Biochemist: The target is the HigA family addiction module antidote protein from *Undibacterium*, and the binder is a nanobody. Numbering is sequential along each chain.

Target sequence: MKNKPIERDPNRKPTHPGEILKENVLPELRISQAALAKKLNVSRYTISKILQAKASLNAEISVALEAHVGSTAEQWMRMQIAHDLWVARRSAKLY

Starting nanobody: QVQLQESGGGLVQAGGSLRLSCTTSGLTRGINIISWFRQAPGEEREFVGAIYIYYPETDYADSVKGRFTISRDNAKNTFYLQMNSLKTEDTAVYYCAANTLLLRGGVGEPDYWGQGTQVTVSS

The structures and the binding effects discussed here are all computed estimates, and only experiments could confirm them. The first swap is Leu101Phe, in CDR3. In the parent, Leu101 rests against the target's Trp76 and pairs backbone to backbone with its Ser71. What does the variant do?

Structural biologist: It ranks better than the parent and becomes the new parent. Phe101 keeps the backbone hydrogen bond to Ser71 and still covers Trp76, but now also reaches the target's Ile20 and Met79. The likely reason is that a larger, aromatic side chain buries more of this greasy patch. Some contacts elsewhere change too, including a new salt bridge from the binder's Arg29 to the target's Glu23.

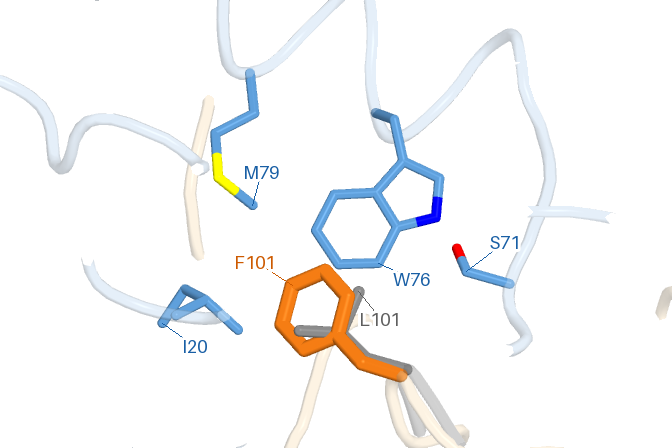
Close-up of Leu101Phe, with the old side chain in gray, the new one in orange and the target's Ile20, Ser71, Trp76 and Met79 in blue. The close-ups each come from a single predicted structure, whose polar contacts are dashed; a bond that most other predictions lack is treated as absent in the text.

Biochemist: Next is Gly106Tyr, further along CDR3. Gly106 has no lasting contact with the target. What happens with a large aromatic residue there?

Structural biologist: The variant ranks worse, so the Phe101 design remains the parent. Tyr106 finds no lasting contact either. The backbones of the binder's Tyr52 and Tyr55 each gain a hydrogen bond to the target's Arg8, yet the score still drops. The contacts don't explain this loss.

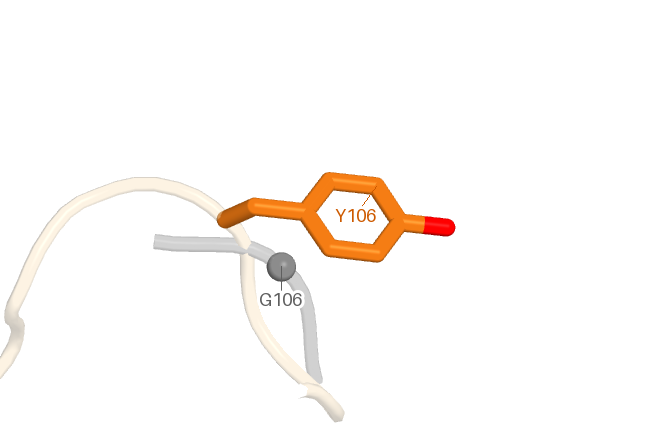
Close-up of Gly106Tyr, where no target residue is close enough to be drawn.

Biochemist: The next variant combines two swaps, Gly30Phe/Phe101Tyr. Gly30, in CDR1, only grazes the target's Asn24, while Phe101 covers Ile20, Trp76 and Met79 and holds Ser71 through its backbone. How does the pair fare?

Structural biologist: It scores far below the parent, which stays in place. The modelling gives no trustworthy placement for the variant, so there are no new contacts to read. Phe30 adds bulk and Tyr101 adds a polar hydroxyl at a greasy contact, but the pair can't tell us which swap does the harm.

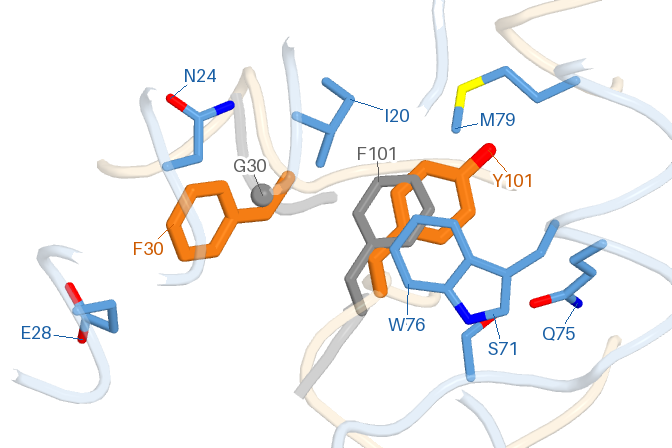
Close-up of Gly30Phe/Phe101Tyr with the target's Ile20, Asn24, Glu28, Ser71, Gln75, Trp76 and Met79.

Biochemist: Now Tyr54Phe, in CDR2. Tyr54 lies against the target's Thr15, Ile20 and Met79, and the swap removes only its hydroxyl. Does that matter?

Structural biologist: There is a predicted loss, and Tyr54 stays. Phe54 touches the same three residues, and the binder's Ile33 even gains contact with the target's Gln75. The hydroxyl is the only chemical difference, so it presumably helps in some way, but the listed contacts don't show how.

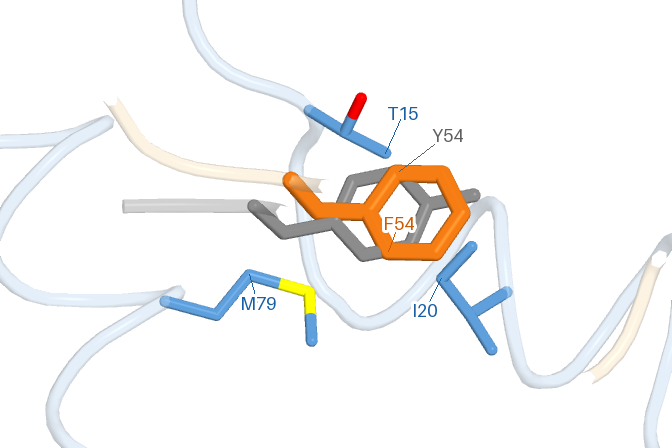
Close-up of Tyr54Phe with the target's Thr15, Ile20 and Met79.

Biochemist: Back to CDR3 for Phe101Thr. The parent's Phe101 spans the target's Ile20, Trp76 and Met79, with its backbone bonded to Ser71. Can a small, partly polar residue stand in?

Structural biologist: This one ranks far worse, and the parent is unchanged. The variant has no reliable modelled placement. Threonine is probably too small and too polar to cover the hydrophobic surface that phenylalanine fills.

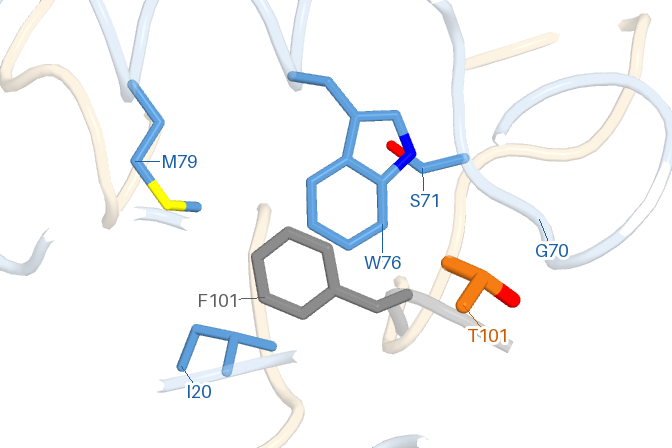
Close-up of Phe101Thr, with the variant laid onto the earlier design's pose, and the target's Ile20, Gly70, Ser71, Trp76 and Met79.

Biochemist: The neighbouring swap is Leu102Gln. Leu102 sits against the target's Val25, Glu28 and Leu29. What does a polar side chain of similar length do there?

Structural biologist: It brings a large predicted loss, so Leu102 is kept. Again the model can't place the binder with any confidence. A reasonable inference is that glutamine's polar amide is poorly suited to a spot lined by Val25 and Leu29.

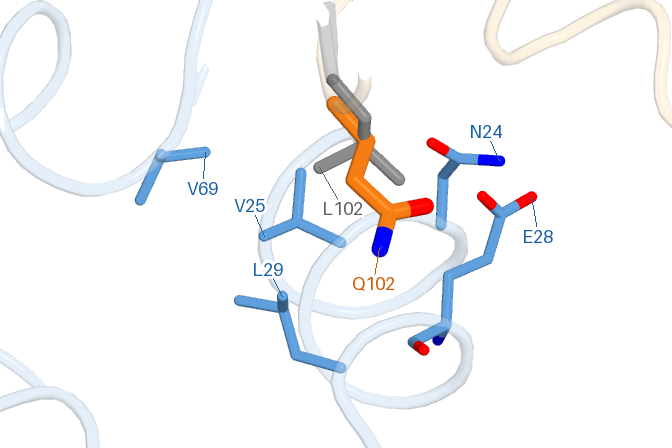
Close-up of Leu102Gln with the target's Asn24, Val25, Glu28, Leu29 and Val69.

Biochemist: Another pair: Arg29Lys/Phe101Leu. Arg29, in CDR1, forms salt bridges with the target's Glu19 and Glu23, and Phe101 makes the contacts already described. What is the result?

Structural biologist: The variant scores below the parent and is not carried forward. Lys29 merely grazes Asn24, and Leu101 keeps Ile20, Trp76 and the Ser71 backbone bond but loses Met79. The whole pose shifts: Tyr54 gains hydrogen bonds to the target's Thr15 and Asn24, while Glu57 loses its salt bridge with the target's Arg78. The first variant already shows that leucine is the weaker choice at 101 in this background, so the loss needs no contribution from Lys29, whose own effect stays unknown.

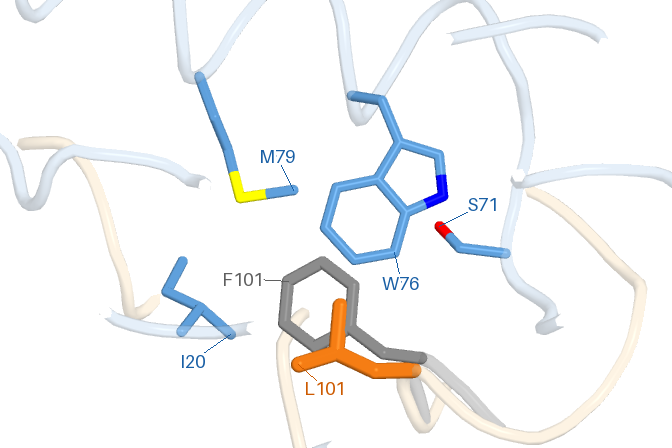
Close-up of Phe101Leu, from the Arg29Lys/Phe101Leu variant, with the target's Ile20, Ser71, Trp76 and Met79.

Biochemist: Then Tyr54Gly/Phe101Lys. In the parent these two aromatic residues share the target's Ile20 and Met79, with Tyr54 also on Thr15 and Phe101 also on Trp76. How does the double swap do?

Structural biologist: Far worse than the parent, which stands. No dependable pose emerges. One swap deletes a side chain and the other puts a positive charge at a greasy contact. Either could plausibly hurt, and the pair doesn't separate them.

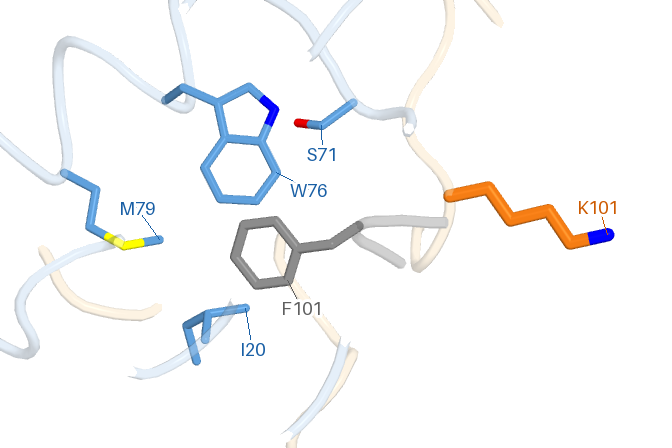
Close-up of Phe101Lys, from the Tyr54Gly/Phe101Lys variant laid onto the earlier design's pose, with the target's Ile20, Ser71, Trp76 and Met79.

Biochemist: In CDR1, Asn32Ser. The parent's Asn32 hydrogen-bonds to both Ser71 and Gln75 of the target. What does the shorter serine do?

Structural biologist: The prediction is a gain, and Ser32 joins Phe101 in the new parent. Ser32 keeps the bond to Gln75 but gives up the one to Ser71, and Phe101 loses its backbone bond to Ser71 as well. In return, Ile33 now rests against Gln75. Perhaps the smaller side chain lets that neighbour settle, though a tally of contacts alone wouldn't predict the gain.

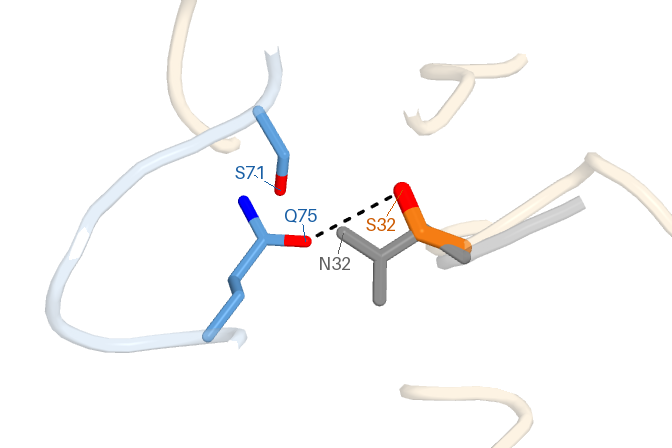
Close-up of Asn32Ser with the target's Ser71 and Gln75.

Biochemist: Pro56Tyr comes next, in CDR2. Pro56 touches the target's Ile6 and Arg8. Does an aromatic residue with a hydroxyl improve on it?

Structural biologist: No, it ranks worse, and Pro56 remains. Tyr56 stays on Arg8, adds Arg12 and hydrogen-bonds to it, but leaves Ile6. The binder's Thr58 loses Ile6 too. The new polar contact may not repay that lost hydrophobic one.

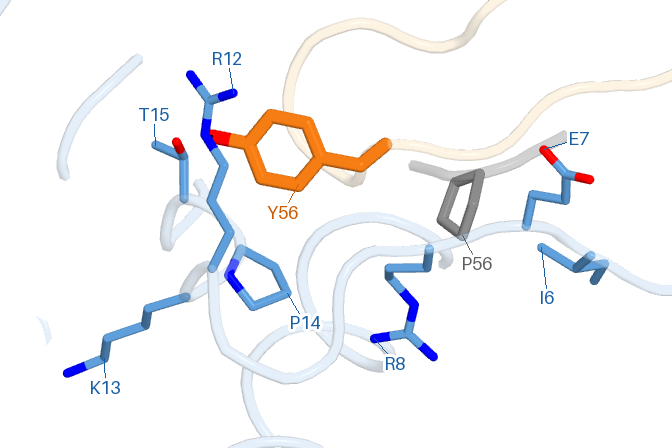
Close-up of Pro56Tyr with the target's Ile6, Glu7, Arg8, Arg12, Lys13, Pro14 and Thr15.

Biochemist: Position 30 again, now alone: Gly30Arg. The glycine still just grazes the target's Asn24. What does a long, positively charged side chain do?

Structural biologist: The variant falls far below the parent, so Gly30 stays for now. With no trustworthy placement, there are no contacts to explain the drop. Arginine's length and charge are the obvious changes, but which of them matters is open.

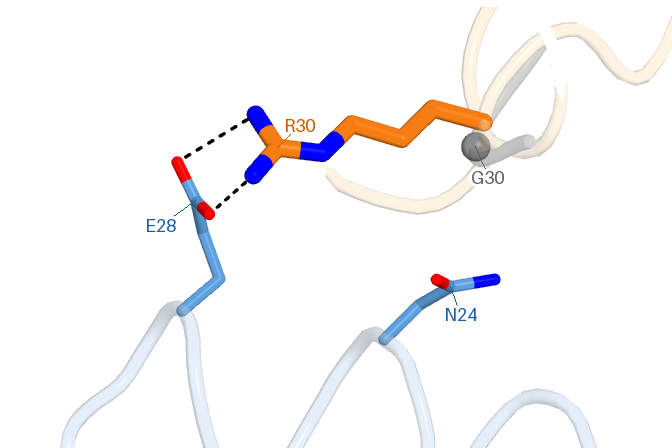
Close-up of Gly30Arg with the target's Asn24 and Glu28.

Biochemist: And Gly30Leu, which adds a side chain without charge at the same place?

Structural biologist: That ranks better, and Leu30 enters the parent alongside Phe101 and Ser32. Leu30 lies against the target's Asn24 and Glu28, and the binder's Leu27 also reaches Glu28. Arg29 trades its salt bridge with Glu23 for hydrogen bonds to the target's backbone at Glu23 and, through its own backbone, to Asn24. Pro56 and Thr58 lose Ile6. The likely benefit is added nonpolar contact where glycine offers almost none.

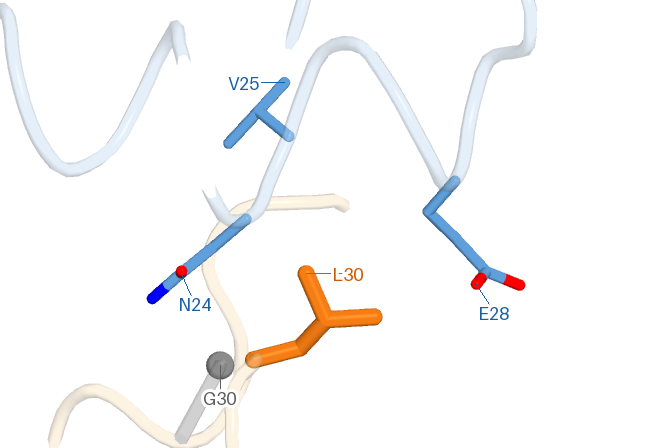
Close-up of Gly30Leu with the target's Asn24, Val25 and Glu28.

Biochemist: Ile33Trp is also in CDR1. Ile33 rests on the target's Gln75. Does a much larger side chain help?

Structural biologist: It scores below the parent, and Ile33 is retained. Trp33 still covers Gln75, but other contacts go: Arg29 to the backbone of Glu23, and the salt bridges from Glu57 to Arg78 and from Arg104 to Glu66. The extra bulk may disturb the fit around it without adding a new contact of its own.

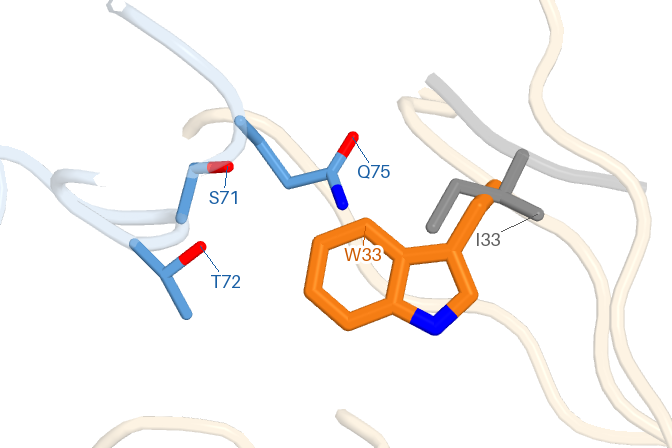
Close-up of Ile33Trp with the target's Ser71, Thr72 and Gln75.

Biochemist: A CDR3 pair now, Leu103Asn/Arg104Lys. Leu103 meets the target only through a backbone pairing with Ser71, while Arg104 lies along Glu66 and forms a salt bridge with it. What follows?

Structural biologist: A predicted gain, so both swaps are carried forward. Asn103 preserves the backbone pairing. Lys104 keeps the positive charge but only skims Glu66, Ala67, Gly70 and Ser71, without a salt bridge. Thr58 regains Ile6, while Arg29 loses its contacts with Glu23 and Asn24. The contacts don't account for the improvement, and the credit can't be divided between the two swaps.

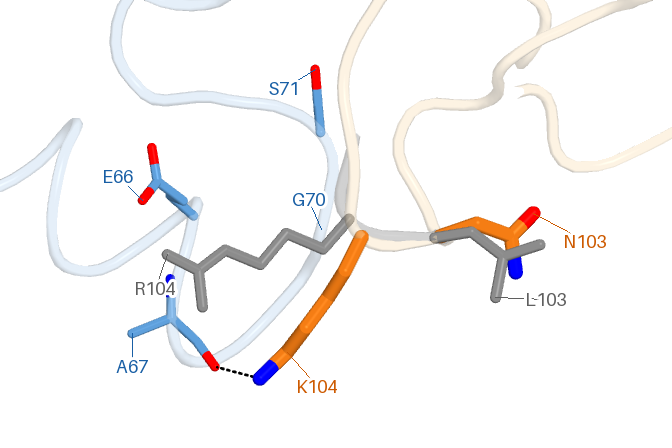
Close-up of Leu103Asn/Arg104Lys with the target's Glu66, Ala67, Gly70 and Ser71.

Biochemist: Lys104Tyr tests that position alone. The lysine's contacts are light, so what happens when its charge is replaced by an aromatic ring?

Structural biologist: The variant ranks far worse, and Lys104 stays. Tyr104 has no lasting contact with the target, although Tyr55 gains Gln75. Losing a positive charge near the acidic Glu66 is a plausible cause.

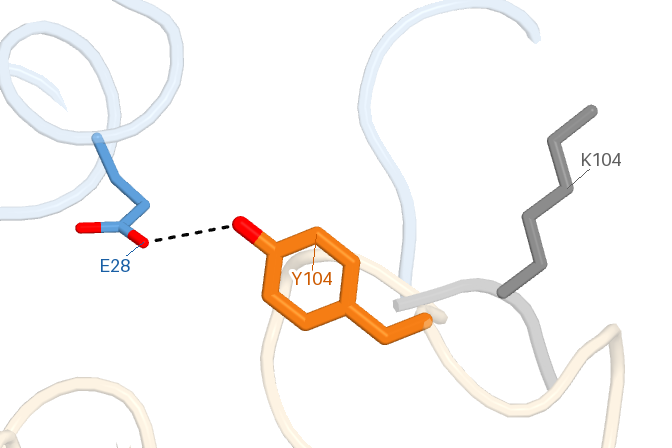
Close-up of Lys104Tyr, with the old binder laid onto the new pose, and the target's Glu28.

Biochemist: In CDR2, Tyr55Asp. Tyr55 sits against the target's Arg78, so an acid could pair with it. Does it?

Structural biologist: It does, forming a salt bridge with Arg78 while still lying against it, yet the variant ranks worse and the parent holds. Ser32 and Ile33 both lose Gln75, and Pro56 loses Arg8. Tyr52 gains Arg78 and Leu30 gains Glu28. The new charge pair apparently doesn't make up for losing the tyrosine and those other contacts.

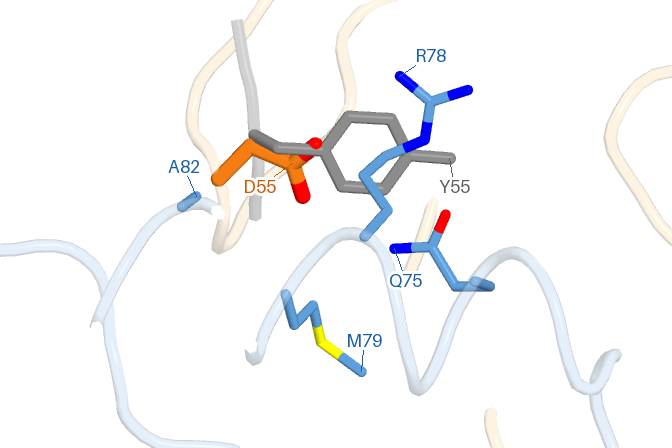
Close-up of Tyr55Asp with the target's Gln75, Arg78, Met79 and Ala82.

Biochemist: Lys104 once more, this time Lys104Ile. The parent's lysine skims Glu66, Ala67, Gly70 and Ser71. How does a purely greasy side chain compare?

Structural biologist: There is another large predicted loss, and no change of parent. Ile104 makes no lasting contact, and a new backbone bond from Ile53 to the target's Arg8 doesn't rescue the score. As with tyrosine, the missing positive charge is the likely common factor.

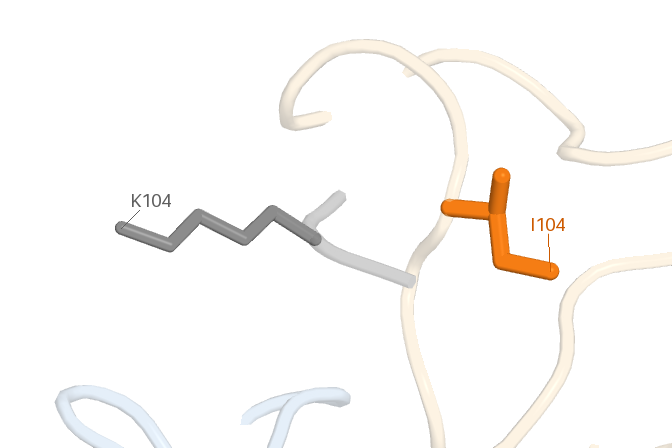
Close-up of Lys104Ile, with the old binder laid onto the new pose, where no target residue is close enough to be drawn.

Biochemist: Leu102Ile is a subtler swap. Leu102 touches Val25, Glu28 and Leu29 of the target. Does the branching matter?

Structural biologist: Hardly: the variant ranks level with the parent, so Leu102 is kept. Ile102 holds Val25 and Leu29 but drops Glu28, which Leu30 now touches, and Tyr55 gains Met79. The two side chains are similar in size and equally nonpolar, which fits the even result.

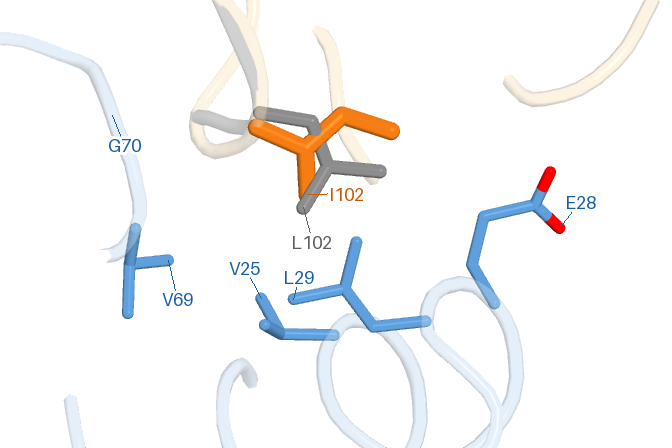
Close-up of Leu102Ile with the target's Val25, Glu28, Leu29, Val69 and Gly70.

Biochemist: Arg29Gln, in CDR1: the parent's Arg29 now only skims the target's Ile20 and Asn24. What does a neutral side chain do?

Structural biologist: The variant scores below the parent, which keeps Arg29. Gln29 actually sits more firmly on Asn24 and bonds to it through its backbone, and Tyr55 gains Gln75. Since contact improves locally, the loss may reflect the missing positive charge near the acidic Glu19 and Glu23.

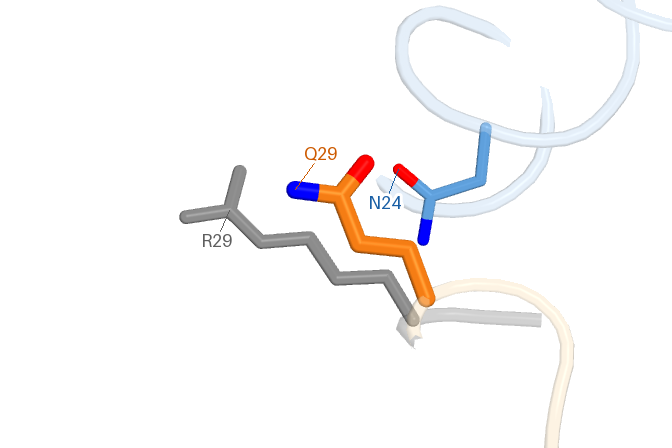
Close-up of Arg29Gln with the target's Asn24.

Biochemist: That is the last variant. Which design is the overall best?

Structural biologist: The one carrying Gly30Leu, Asn32Ser, Leu101Phe, Leu103Asn and Arg104Lys. It ranks far better than the starting design, and its modelled interface is confident.

Best design: QVQLQESGGGLVQAGGSLRLSCTTSGLTRLISIISWFRQAPGEEREFVGAIYIYYPETDYADSVKGRFTISRDNAKNTFYLQMNSLKTEDTAVYYCAANTFLNKGGVGEPDYWGQGTQVTVSS

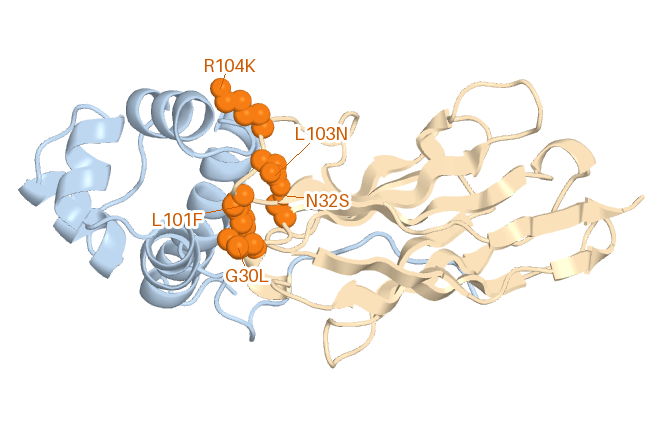
The whole final complex, with the target in pale blue, the binder in pale orange and the side chains that differ from the start as orange spheres.

Biochemist: So what does this target want from a binder?

Structural biologist: Above all, the predictions favor nonpolar side chains from CDR3 against its helices. Position 101 wants phenylalanine, over Ile20, Trp76 and Met79; leucine is weaker and threonine far worse, while tyrosine and lysine fail only in pairs. Position 102 wants leucine or isoleucine against Val25 and Leu29, not glutamine.

Biochemist: And the other loops?

Structural biologist: In CDR1, leucine suits position 30, whereas arginine is strongly disfavored. Serine beats asparagine at 32, and isoleucine beats tryptophan at 33, both beside Gln75. In CDR2, keep Tyr54, Tyr55 and Pro56: the variants there all lose ground, even when they gain a polar contact.

Biochemist: Where does charge belong?

Structural biologist: Keep it positive at 104, near Glu66, where tyrosine and isoleucine both cost a lot. Whether lysine itself beats arginine is unsettled, because it arrives together with Asn103. Arginine is also preferred to glutamine at 29, near Glu19 and Glu23. The broad things to avoid are polar swaps at 101 and 102, bulk at 33 or 106, and trusting a new hydrogen bond or salt bridge to guarantee a better rank.